A tryptophan sits between the two cysteines of the redox motif in bacterial NrdH-redoxin, and its broad ring marks one side of the site our antibody Fv addresses. All structures and binding outcomes here are predictions, with no laboratory measurement behind them.

Target: MTDKVVVYTSPSCSWCRKLKSYLKAANVSFKEVDVSKDPSKAEELYRKSGQMGVPVTLVGSNVIVGFDKQKIDSLLGIH

Starting design: VH: EVQLVESGGGLVQPGGSLRLSCAASGLTVSSNFMRWVRQAPGKGLEWVSLIRPSGKTHYADSVKGRFIISRHNSKNILYLQMNSLRAEDTAVYFCARGKFSEPFDVWGQGTAVTVSA VL: DIQLTQSPSFLSASVGDRVTITCRASQGINLNLAWYQQKPGRAPKLLIYAAYMPLSGVPSRFSGSGSGTVFTLTISSLQPEDFATYYCQQFKRLPFTFGQGTKLEIK

Co-folded model of the target and the binder:
């Protein structure tokens, strides 16, 4: 419950918008990192997740690729 | 409009060299995960190389030590220097931007390389 | 290296058919799987990433499923423009290998 939630996104990413809407509706606080604004953010995404694409959600040390609702719900206690 | 345009392909003898270019417009090469993918005639796709925004590079084992991916940031061009070419390097070579979702699967048209004695 | 094996390698079908293409990974890759469409003489086009997330503008008849080692691409009702070769690619770790392809031909 105390793990920080970070979501990597880009402005043109429709699945990122769906994921953010889902998390907001579930009252989950999260930090958003826009990978399109600066190359260091895209490199950060790769370094922390091995991913070149968005969305990616970090919950503590757990890496969630895409809108994996089952894994998101499990890790964040959403029903 | 985002575009990638490859050039520099051609006919070359085994042991020769070629440098492929990929001119980008509508995206910044140094800010993206840029890659080369090839396709031998009548065959499937093969990942060749990646350059990361940090400048770190990665290669398929089949080309490691012979091919060098690089970029010229002010010209906004991605390169693939191909040395010690072999017949099995014969392929169409595509440059591509790494995936960001929507709308960002960007590939060039490909440039053909033929390695023949 | 992570090997991807597609089945079938060739598929003949009619407009309106439902088709399924399978991609099997030699080791677990979670959701790190993409599907591409390629028409002759053209560059590949990404359809689906993270196993099940279609890009914007991809027709709704395309869907992806699976996780771990077995993944499927499904086209629910084939259209004339869907006859192409389909590839899967993994992004779990380098080298980012492709499947051998599935050529979908008109019957």
């Amino acid at each position: 419950m105390t793990d920080k939630v970070v979501v990597y996104t880009s402005p043109s990413c429709s699945w990122c918008r769906k994921l953010k809407s889902y998390l907001k509706a579930a009252n989950v606080s999260f930090k958003e990192v826009d990978v399109s604004k600066d190359p260091s953010k895209a490199e950060e995404l790769y370094r922390k997740s091995g991913q070149m694409g968005v969305p990616v959600t970090l919950v503590g040390s757990n890496v969630i690729v895409g809108f994996d609702k089952q894994k998101i719900d499990s890790l964040l206690g959403i029903h | 409009e985002v575009q990638l345009v490859e050039s520099g392909g051609g006919l070359v003898q085994p042991g020769g060299s070629l440098r492929l270019s990929c001119a980008a417009s509508g995206l910044t090469v140094s800010s993206n995960f840029m890659r080369w993918v090839r396709q031998a005639p009548g065959k499937g796709l093969e990942w060749v190389s990646l350059i990361r925004p940090s400048g770190k590079t990665h290669y398929a084992d089949s080309v490691k030590g012979r091919f060098i991916i690089s970029r010229h940031n002010s010209k906004n061009i991605l390169y693939l220097q191909m040395n010690s070419l072999r017949a099995e390097d014969t392929a169409v070579y595509f440059c591509a931007r790494g995936k960001f979702s929507e709308p960002f699967d960007v590939w060039g048209q490909g440039t053909a390389v033929t390695v023949s004695a | 290296d992570i090997q991807l094996t597609q089945s079938p390698s060739f598929l003949s079908a009619s407009v309106g058919d439902r088709v399924t293409i399978t991609c099997r990974a030699s080791q677990g890759i979670n959701l790190n799987l993409a599907w591409y469409q390629q028409k002759p003489g053209r560059a590949p086009k990404l359809l689906i990433y993270a196993a099940y997330m279609p890009l914007s503008g991809v027709p709704s008849r395309f869907s992806g499923s699976g996780s771990g080692t077995v993944f499927t691409l499904t086209i629910s009702s084939l259209q004339p423009e869907d006859f192409a070769t389909y590839y899967c690619q993994q992004f779990k770790r380098l080298p980012f290998t492709f499947g051998q392809g599935t050529k979908l031909e008109i019957k």

Binder residues carry HC (heavy chain) or LC (light chain) and are numbered sequentially along each chain. Unprefixed residues belong to the target.

At the start, that tryptophan, W15, lies against LC M53 and LC P54. HC F33, HC L50 and LC F96 gather around target M52, while HC R52 forms a salt bridge with E43. Each variant is made from, and judged against, the best design so far, called the reference.

## Variant 1: Serine in CDR-H1

HC S30M replaces a serine that has no stable contact with the target. What does a longer, greasier side chain do here?

Prediction: Binding is essentially unchanged, and the starting design remains the reference. The methionine finds no lasting partner either.

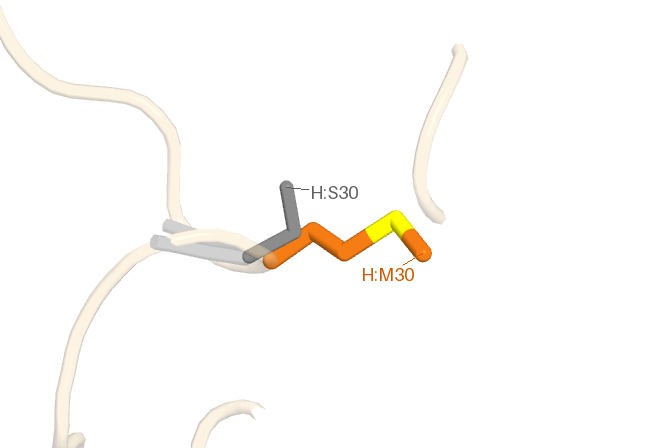
HC S30M, with no target residue near enough to draw; close-ups show old side chains in gray, new ones in orange and target residues in blue. The close-ups each come from a single predicted structure, whose polar contacts are dashed; a bond that most other predictions lack is treated as absent in the text.

## Variant 2: Three loops

HC S101D comes with LC M53L/S56T/L94V. LC M53 rests against W15, G66 and F67. The others only brush the target: HC S101 at S10, C13 and V54, LC S56 at S14, and LC L94 at Y46. How does the combination fare?

Prediction: It is a far poorer predicted binder and is dropped. No reliable complex emerges. Disturbed packing around LC M53 is plausible, but four simultaneous mutations obscure the cause.

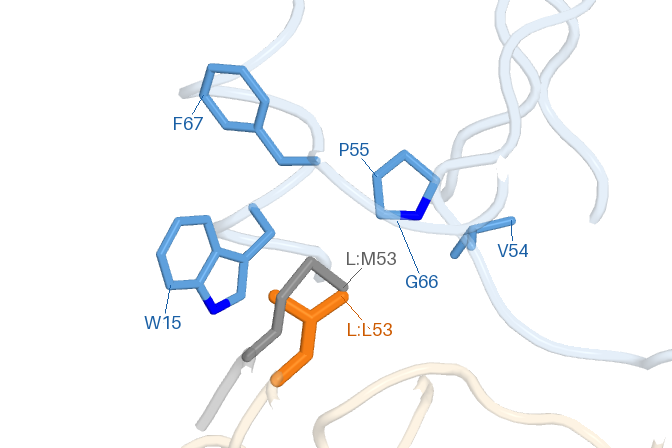
LC M53L beside target W15, G66 and F67.

## Variant 3: Proline in CDR-H2

HC P53 grazes P39 and E43 on a target helix. What follows from HC P53Y?

Prediction: A large predicted loss, with no dependable binding geometry. The loop may need proline's rigidity, or may lack room for an aromatic ring.

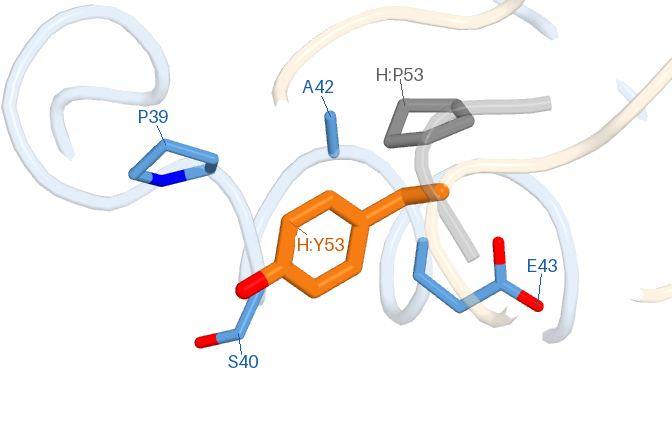
HC P53Y near target P39, A42 and E43.

## Variant 4: Two hydrophobic positions

HC F33M changes the ring lying against A42, Y46 and M52, while LC M53W enlarges the side chain meeting W15, G66 and F67. Are these hydrophobic residues interchangeable?

Prediction: The pair is predicted to bind far worse. The binder cannot be placed with confidence, suggesting that shape matters at one or both positions.

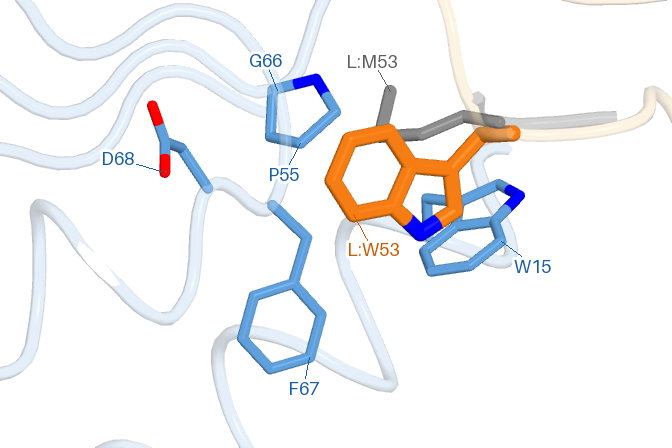
LC M53W with target W15, G66 and F67.

## Variant 5: CDR-H3 and the light chain

Consider HC E102Q/F104N with LC L31H/Y52I. HC E102 hydrogen-bonds to S12 and S14, and HC F104 skims S12. LC L31 contacts D68, and LC Y52 bonds to the backbone of F67 and D68. What happens when all four change?

Prediction: The modelled interface deteriorates sharply, leaving no trustworthy arrangement. Hydrogen bonds may be disrupted in two regions, though no single mutation can be blamed.

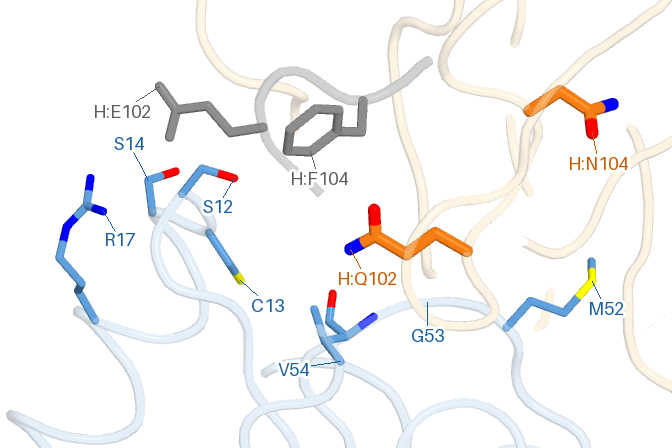
HC E102Q/F104N near target S12, C13 and S14.

## Variant 6: Facing the helix

HC F33L/R52H/P53F and LC F96M alter two rings touching target M52, the arginine bridged to E43 and the proline near P39. How does this side of the site respond?

Prediction: Binding is predicted to diminish greatly, and the complex is uncertain. Shorter and mostly neutral, histidine probably cannot replace the salt bridge, but the other mutations may also contribute.

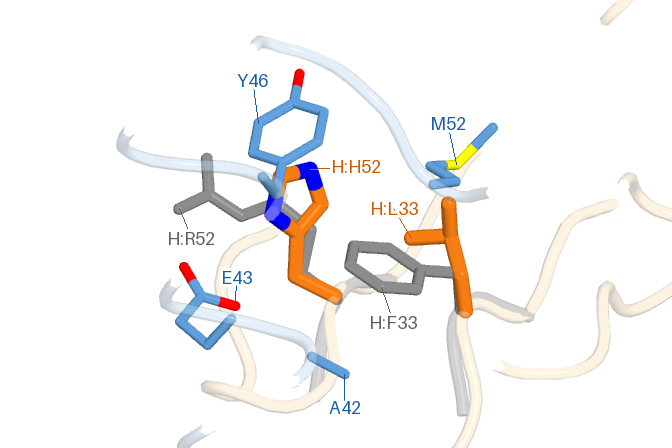
HC F33L/R52H facing target A42, E43, Y46 and M52.

## Variant 7: Redistributing rings

HC F33P/L50F changes two partners of target M52. Alongside, LC Y52G/F91Y removes the tyrosine against F67 and modifies a ring that brushes G50 and Q51. Where does that leave the design?

Prediction: It is a much poorer predicted binder, with no convincing fit. A reshaped pocket around M52 is one possible cause; altered loop conformations from proline and glycine are another.

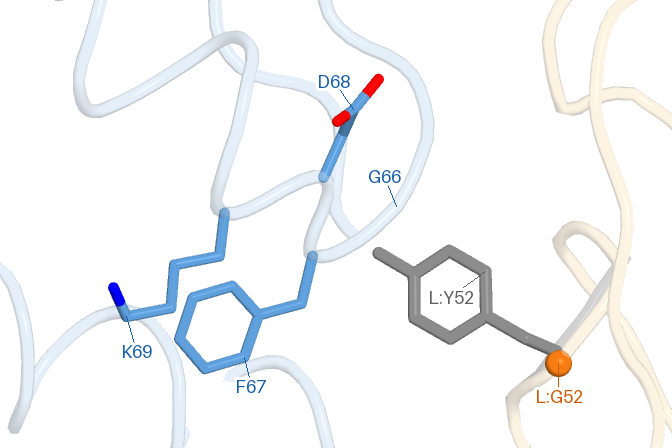
LC Y52G beside target G66, F67 and D68.

## Variant 8: Leucine in CDR-L1

LC L31 leans against the acidic D68. What does LC L31N, similar in size but polar, bring?

Prediction: The modelled interface improves, and this variant becomes the reference. LC N31 hydrogen-bonds to the backbone of V65, in a target strand. An amide paired with backbone probably suits this spot better than a hydrocarbon beside a charge.

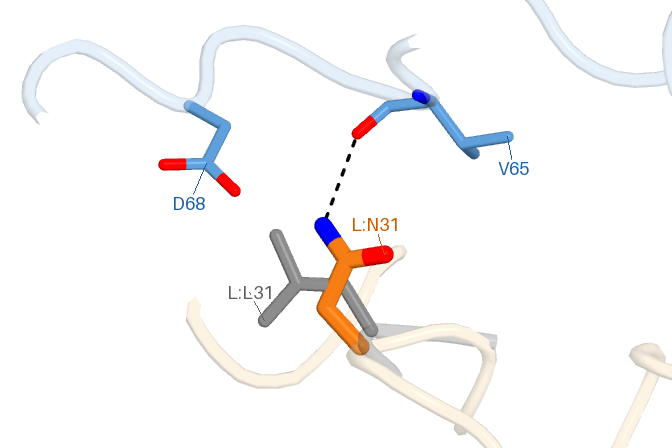
LC L31N with target V65 and D68.

## Variant 9: Two heavy-chain loops

HC S31R/F104L replaces a serine lightly touching P39 and a phenylalanine that now has no persistent target contact. Which way does binding move?

Prediction: Toward a large predicted loss, so neither mutation stays. HC R31 gains a hydrogen bond to the K37 backbone, and HC S101 settles against C13. These added contacts do not explain the result.

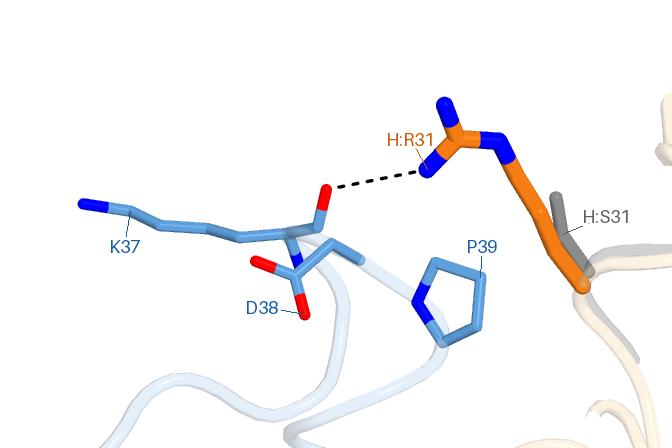
HC S31R near target K37, D38 and P39.

## Variant 10: One longer, one shorter

HC S101Q lengthens a residue close to S10, C13 and V54. LC M53V shortens the one spanning W15, G66 and F67. What is the net effect?

Prediction: The variant is predicted to bind much worse, and its placement is unresolved. Valine may lack methionine's reach, or glutamine may crowd its neighbours.

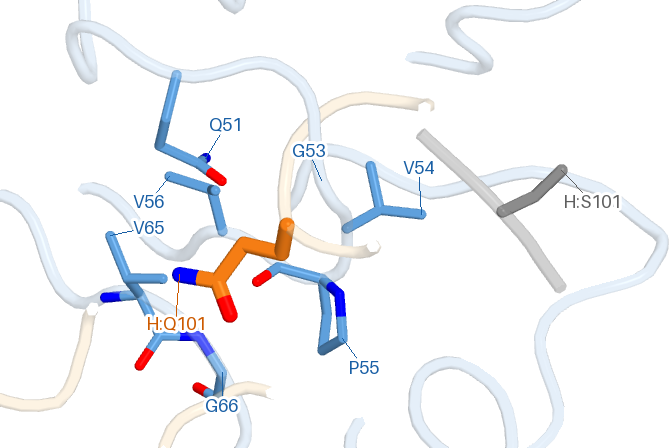
HC S101Q among target Q51, G53, V54 and P55.

## Variant 11: Asparagine in CDR-H1

HC N32 makes no sustained contact with the target. Does HC N32Y make a difference?

Prediction: Modelled binding holds about level, and the reference stands. The tyrosine also stays clear of the target. Elsewhere, LC N32 picks up a hydrogen bond to Q51, without evident benefit.

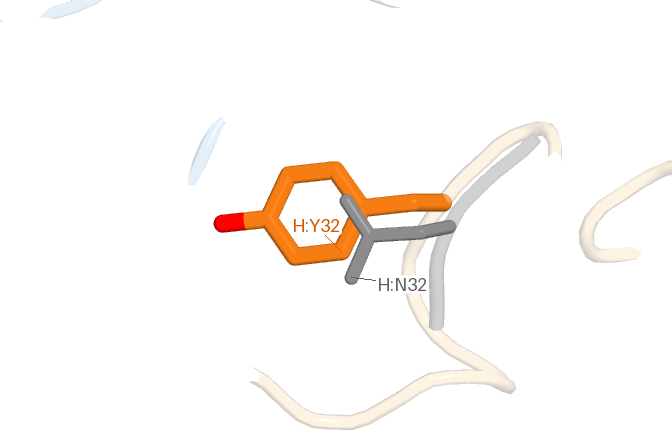
HC N32Y, with no target residue close enough to show.

## Variant 12: Four ring replacements

HC F33H/F104P joins LC Y52H/P54Y. HC F33 meets A42, Y46 and M52, LC Y52 engages F67 and D68, and LC P54 holds W15 through packing and a backbone hydrogen bond. HC F104 has no steady partner. What do different rings do?

Prediction: They bring a steep predicted loss and no credible complex. Packing at M52 or W15 may suffer, as may the shape of CDR-H3.

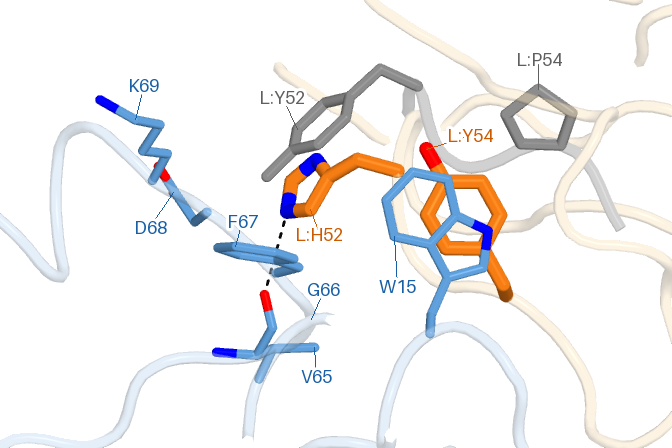
LC Y52H/P54Y beside target W15, F67 and D68.

## Variant 13: Two tyrosines

Framework residue LC Y49 hydrogen-bonds to Q51 and the G53 backbone, and LC Y52 to the backbone of F67 and D68. How does LC Y49Q/Y52R compare?

Prediction: It is predicted to bind about equally well and is not adopted. LC Q49 bonds to the V54 backbone, LC R52 forms a salt bridge with D68, and HC S101 engages G53 and V54. However, HC E102 loses its bond to S12, and LC P54 its packing against W15. The changes apparently cancel.

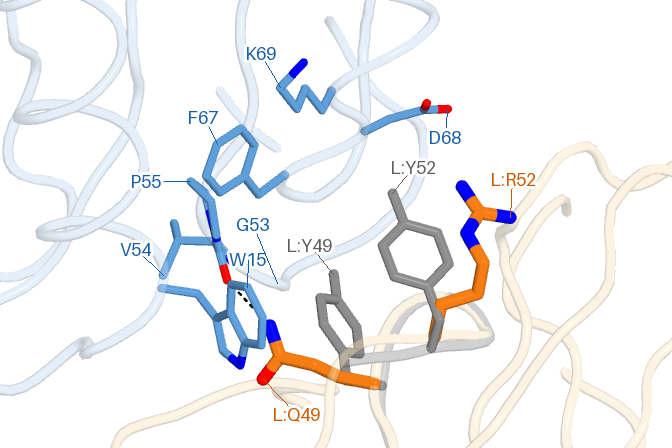
LC Y49Q/Y52R with target G53, V54, F67 and D68.

## Variant 14: Phenylalanine in CDR-H1

HC F33W enlarges the ring against A42, Y46 and M52. What does more aromatic surface do?

Prediction: The modelled interface deteriorates markedly. Tryptophan keeps Y46 and M52 but loses A42, and HC E102 loses its backbone bond to S12. The larger ring may shift how the binder sits in a space better matched to phenylalanine.

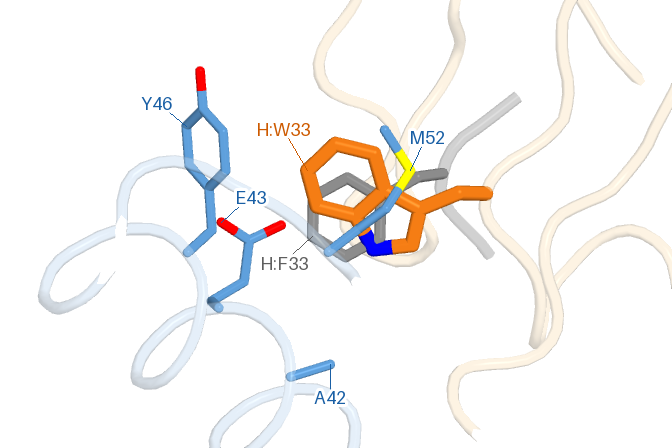
HC F33W against target A42, Y46 and M52.

## Variant 15: Phenylalanine in CDR-H3

HC F104L now appears alone, at a position with no regular target contact. Does it matter?

Prediction: This is a far poorer predicted binder, lacking a well-defined complex. Target contacts offer no explanation; the ring may support CDR-H3 or the pairing of the chains. The same mutation could account for variant 9.

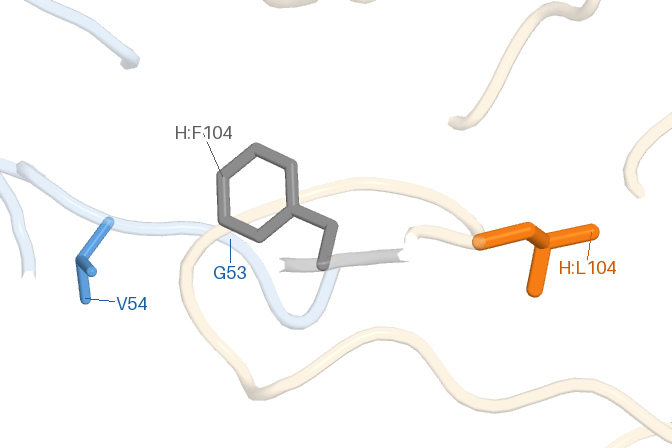
HC F104L with target G53 and V54.

## Variant 16: Across the light chain

LC N31S/Y49F/Y52D/S56F changes three residues that hydrogen-bond to target backbone, at V65, G53, and F67 and D68 respectively, plus a serine grazing S14. What should we expect?

Prediction: The set is predicted to diminish binding severely, and no reliable orientation is found. Lost hydrogen bonds are a reasonable suspicion, as is repulsion between the new aspartate and D68.

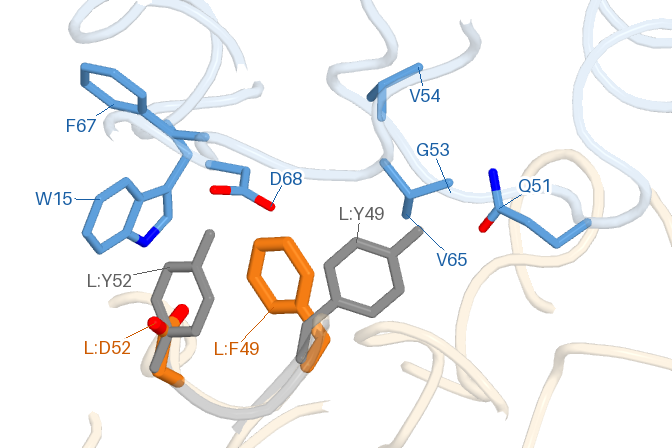
LC Y49F/Y52D near target Q51, G53, F67 and D68.

## Variant 17: Smaller side chains

HC F100L/E102D trims a residue lying against M52 and G53, and another that hydrogen-bonds to S12 and S14. How does a slimmer CDR-H3 fare?

Prediction: It is predicted to bind better and becomes the reference. HC L100 only skims G53 and V54, while HC D102 keeps a bond to S14 and nestles against C13 and S14. The loop may seat more comfortably, though neither mutation can be credited alone.

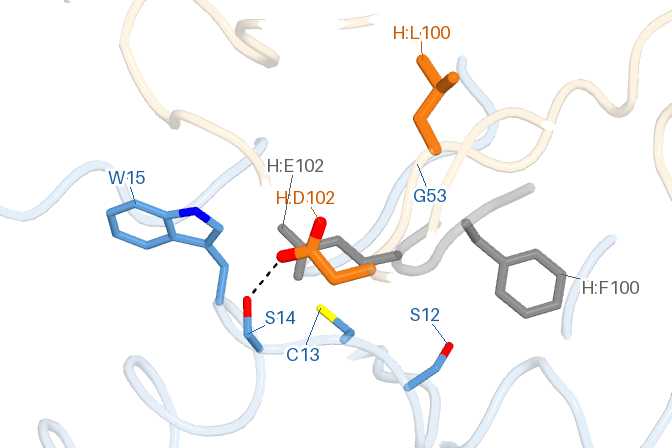
HC F100L/E102D with target C13, S14 and G53.

## Variant 18: Acids and an amide

HC S101D/D102E/P103D changes the residues touching S12, C13 and S14, restoring glutamate in the middle. LC Y52N replaces the tyrosine against F67 and D68. What comes of three acids in a row and one ring fewer?

Prediction: A predicted gain, making this the new reference. HC D101 hydrogen-bonds to S10, and HC D103 rests against S12. HC E102 contacts C13 and W15, bonding to the S14 side chain and the backbone of S14 and W15. LC N52 has no stable contact, but LC F91 now meets V65. Backbone amides at the start of a helix often welcome a carboxylate, which may explain the gain, although the four mutations are not separated.

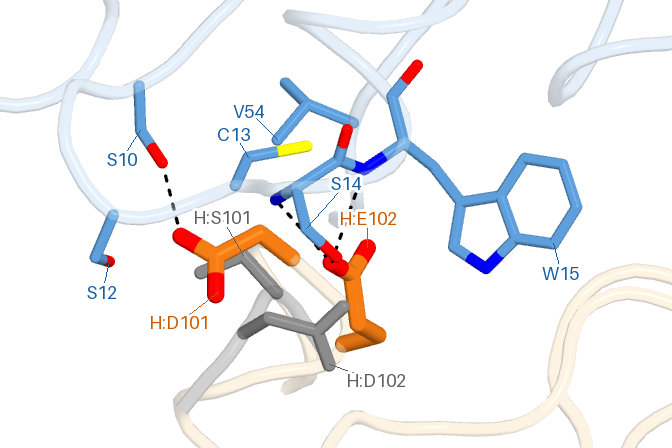
HC S101D/D102E beside target S10, C13, S14 and W15.

## What the target wants

Variant 18 is the best design overall. It carries HC F100L/S101D/P103D and LC L31N/Y52N, has a confidently modelled interface, and is predicted to bind far better than the start.

Final design: VH: EVQLVESGGGLVQPGGSLRLSCAASGLTVSSNFMRWVRQAPGKGLEWVSLIRPSGKTHYADSVKGRFIISRHNSKNILYLQMNSLRAEDTAVYFCARGKLDEDFDVWGQGTAVTVSA VL: DIQLTQSPSFLSASVGDRVTITCRASQGINNNLAWYQQKPGRAPKLLIYAANMPLSGVPSRFSGSGSGTVFTLTISSLQPEDFATYYCQQFKRLPFTFGQGTKLEIK

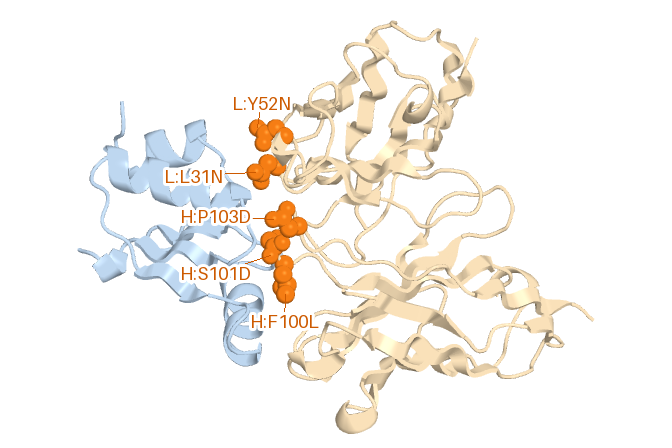
The final complex, with the target pale blue, the binder pale orange and side chains that differ from the start as orange spheres.

The predictions favor keeping two hydrophobic patches: HC F33, HC L50 and LC F96 around target M52, and LC M53 and LC P54 against W15. Beside the first, HC R52 and HC S54 supply a positive charge and hydrogen bonds for E43.

They also favor polar partners for exposed target backbone. LC N31 offers an amide to V65, the only gain traced to a single mutation. In CDR-H3, the main chain of HC K99 and HC L100 pairs with that of M52, G53 and V54, while the acidic HC D101, HC E102 and HC D103 cover the stretch from S10 to W15.

The clearest mutations to avoid are HC F33W, HC P53Y and HC F104L, each a large predicted loss alone, even though the latter two replace residues that scarcely meet the target. Replacing LC M53 looks risky too, but is tested only in combinations. LC Y52, despite its hydrogen bonds, is dispensable in some settings, and the larger side chains tried at HC positions 30 and 32 bring no predicted benefit.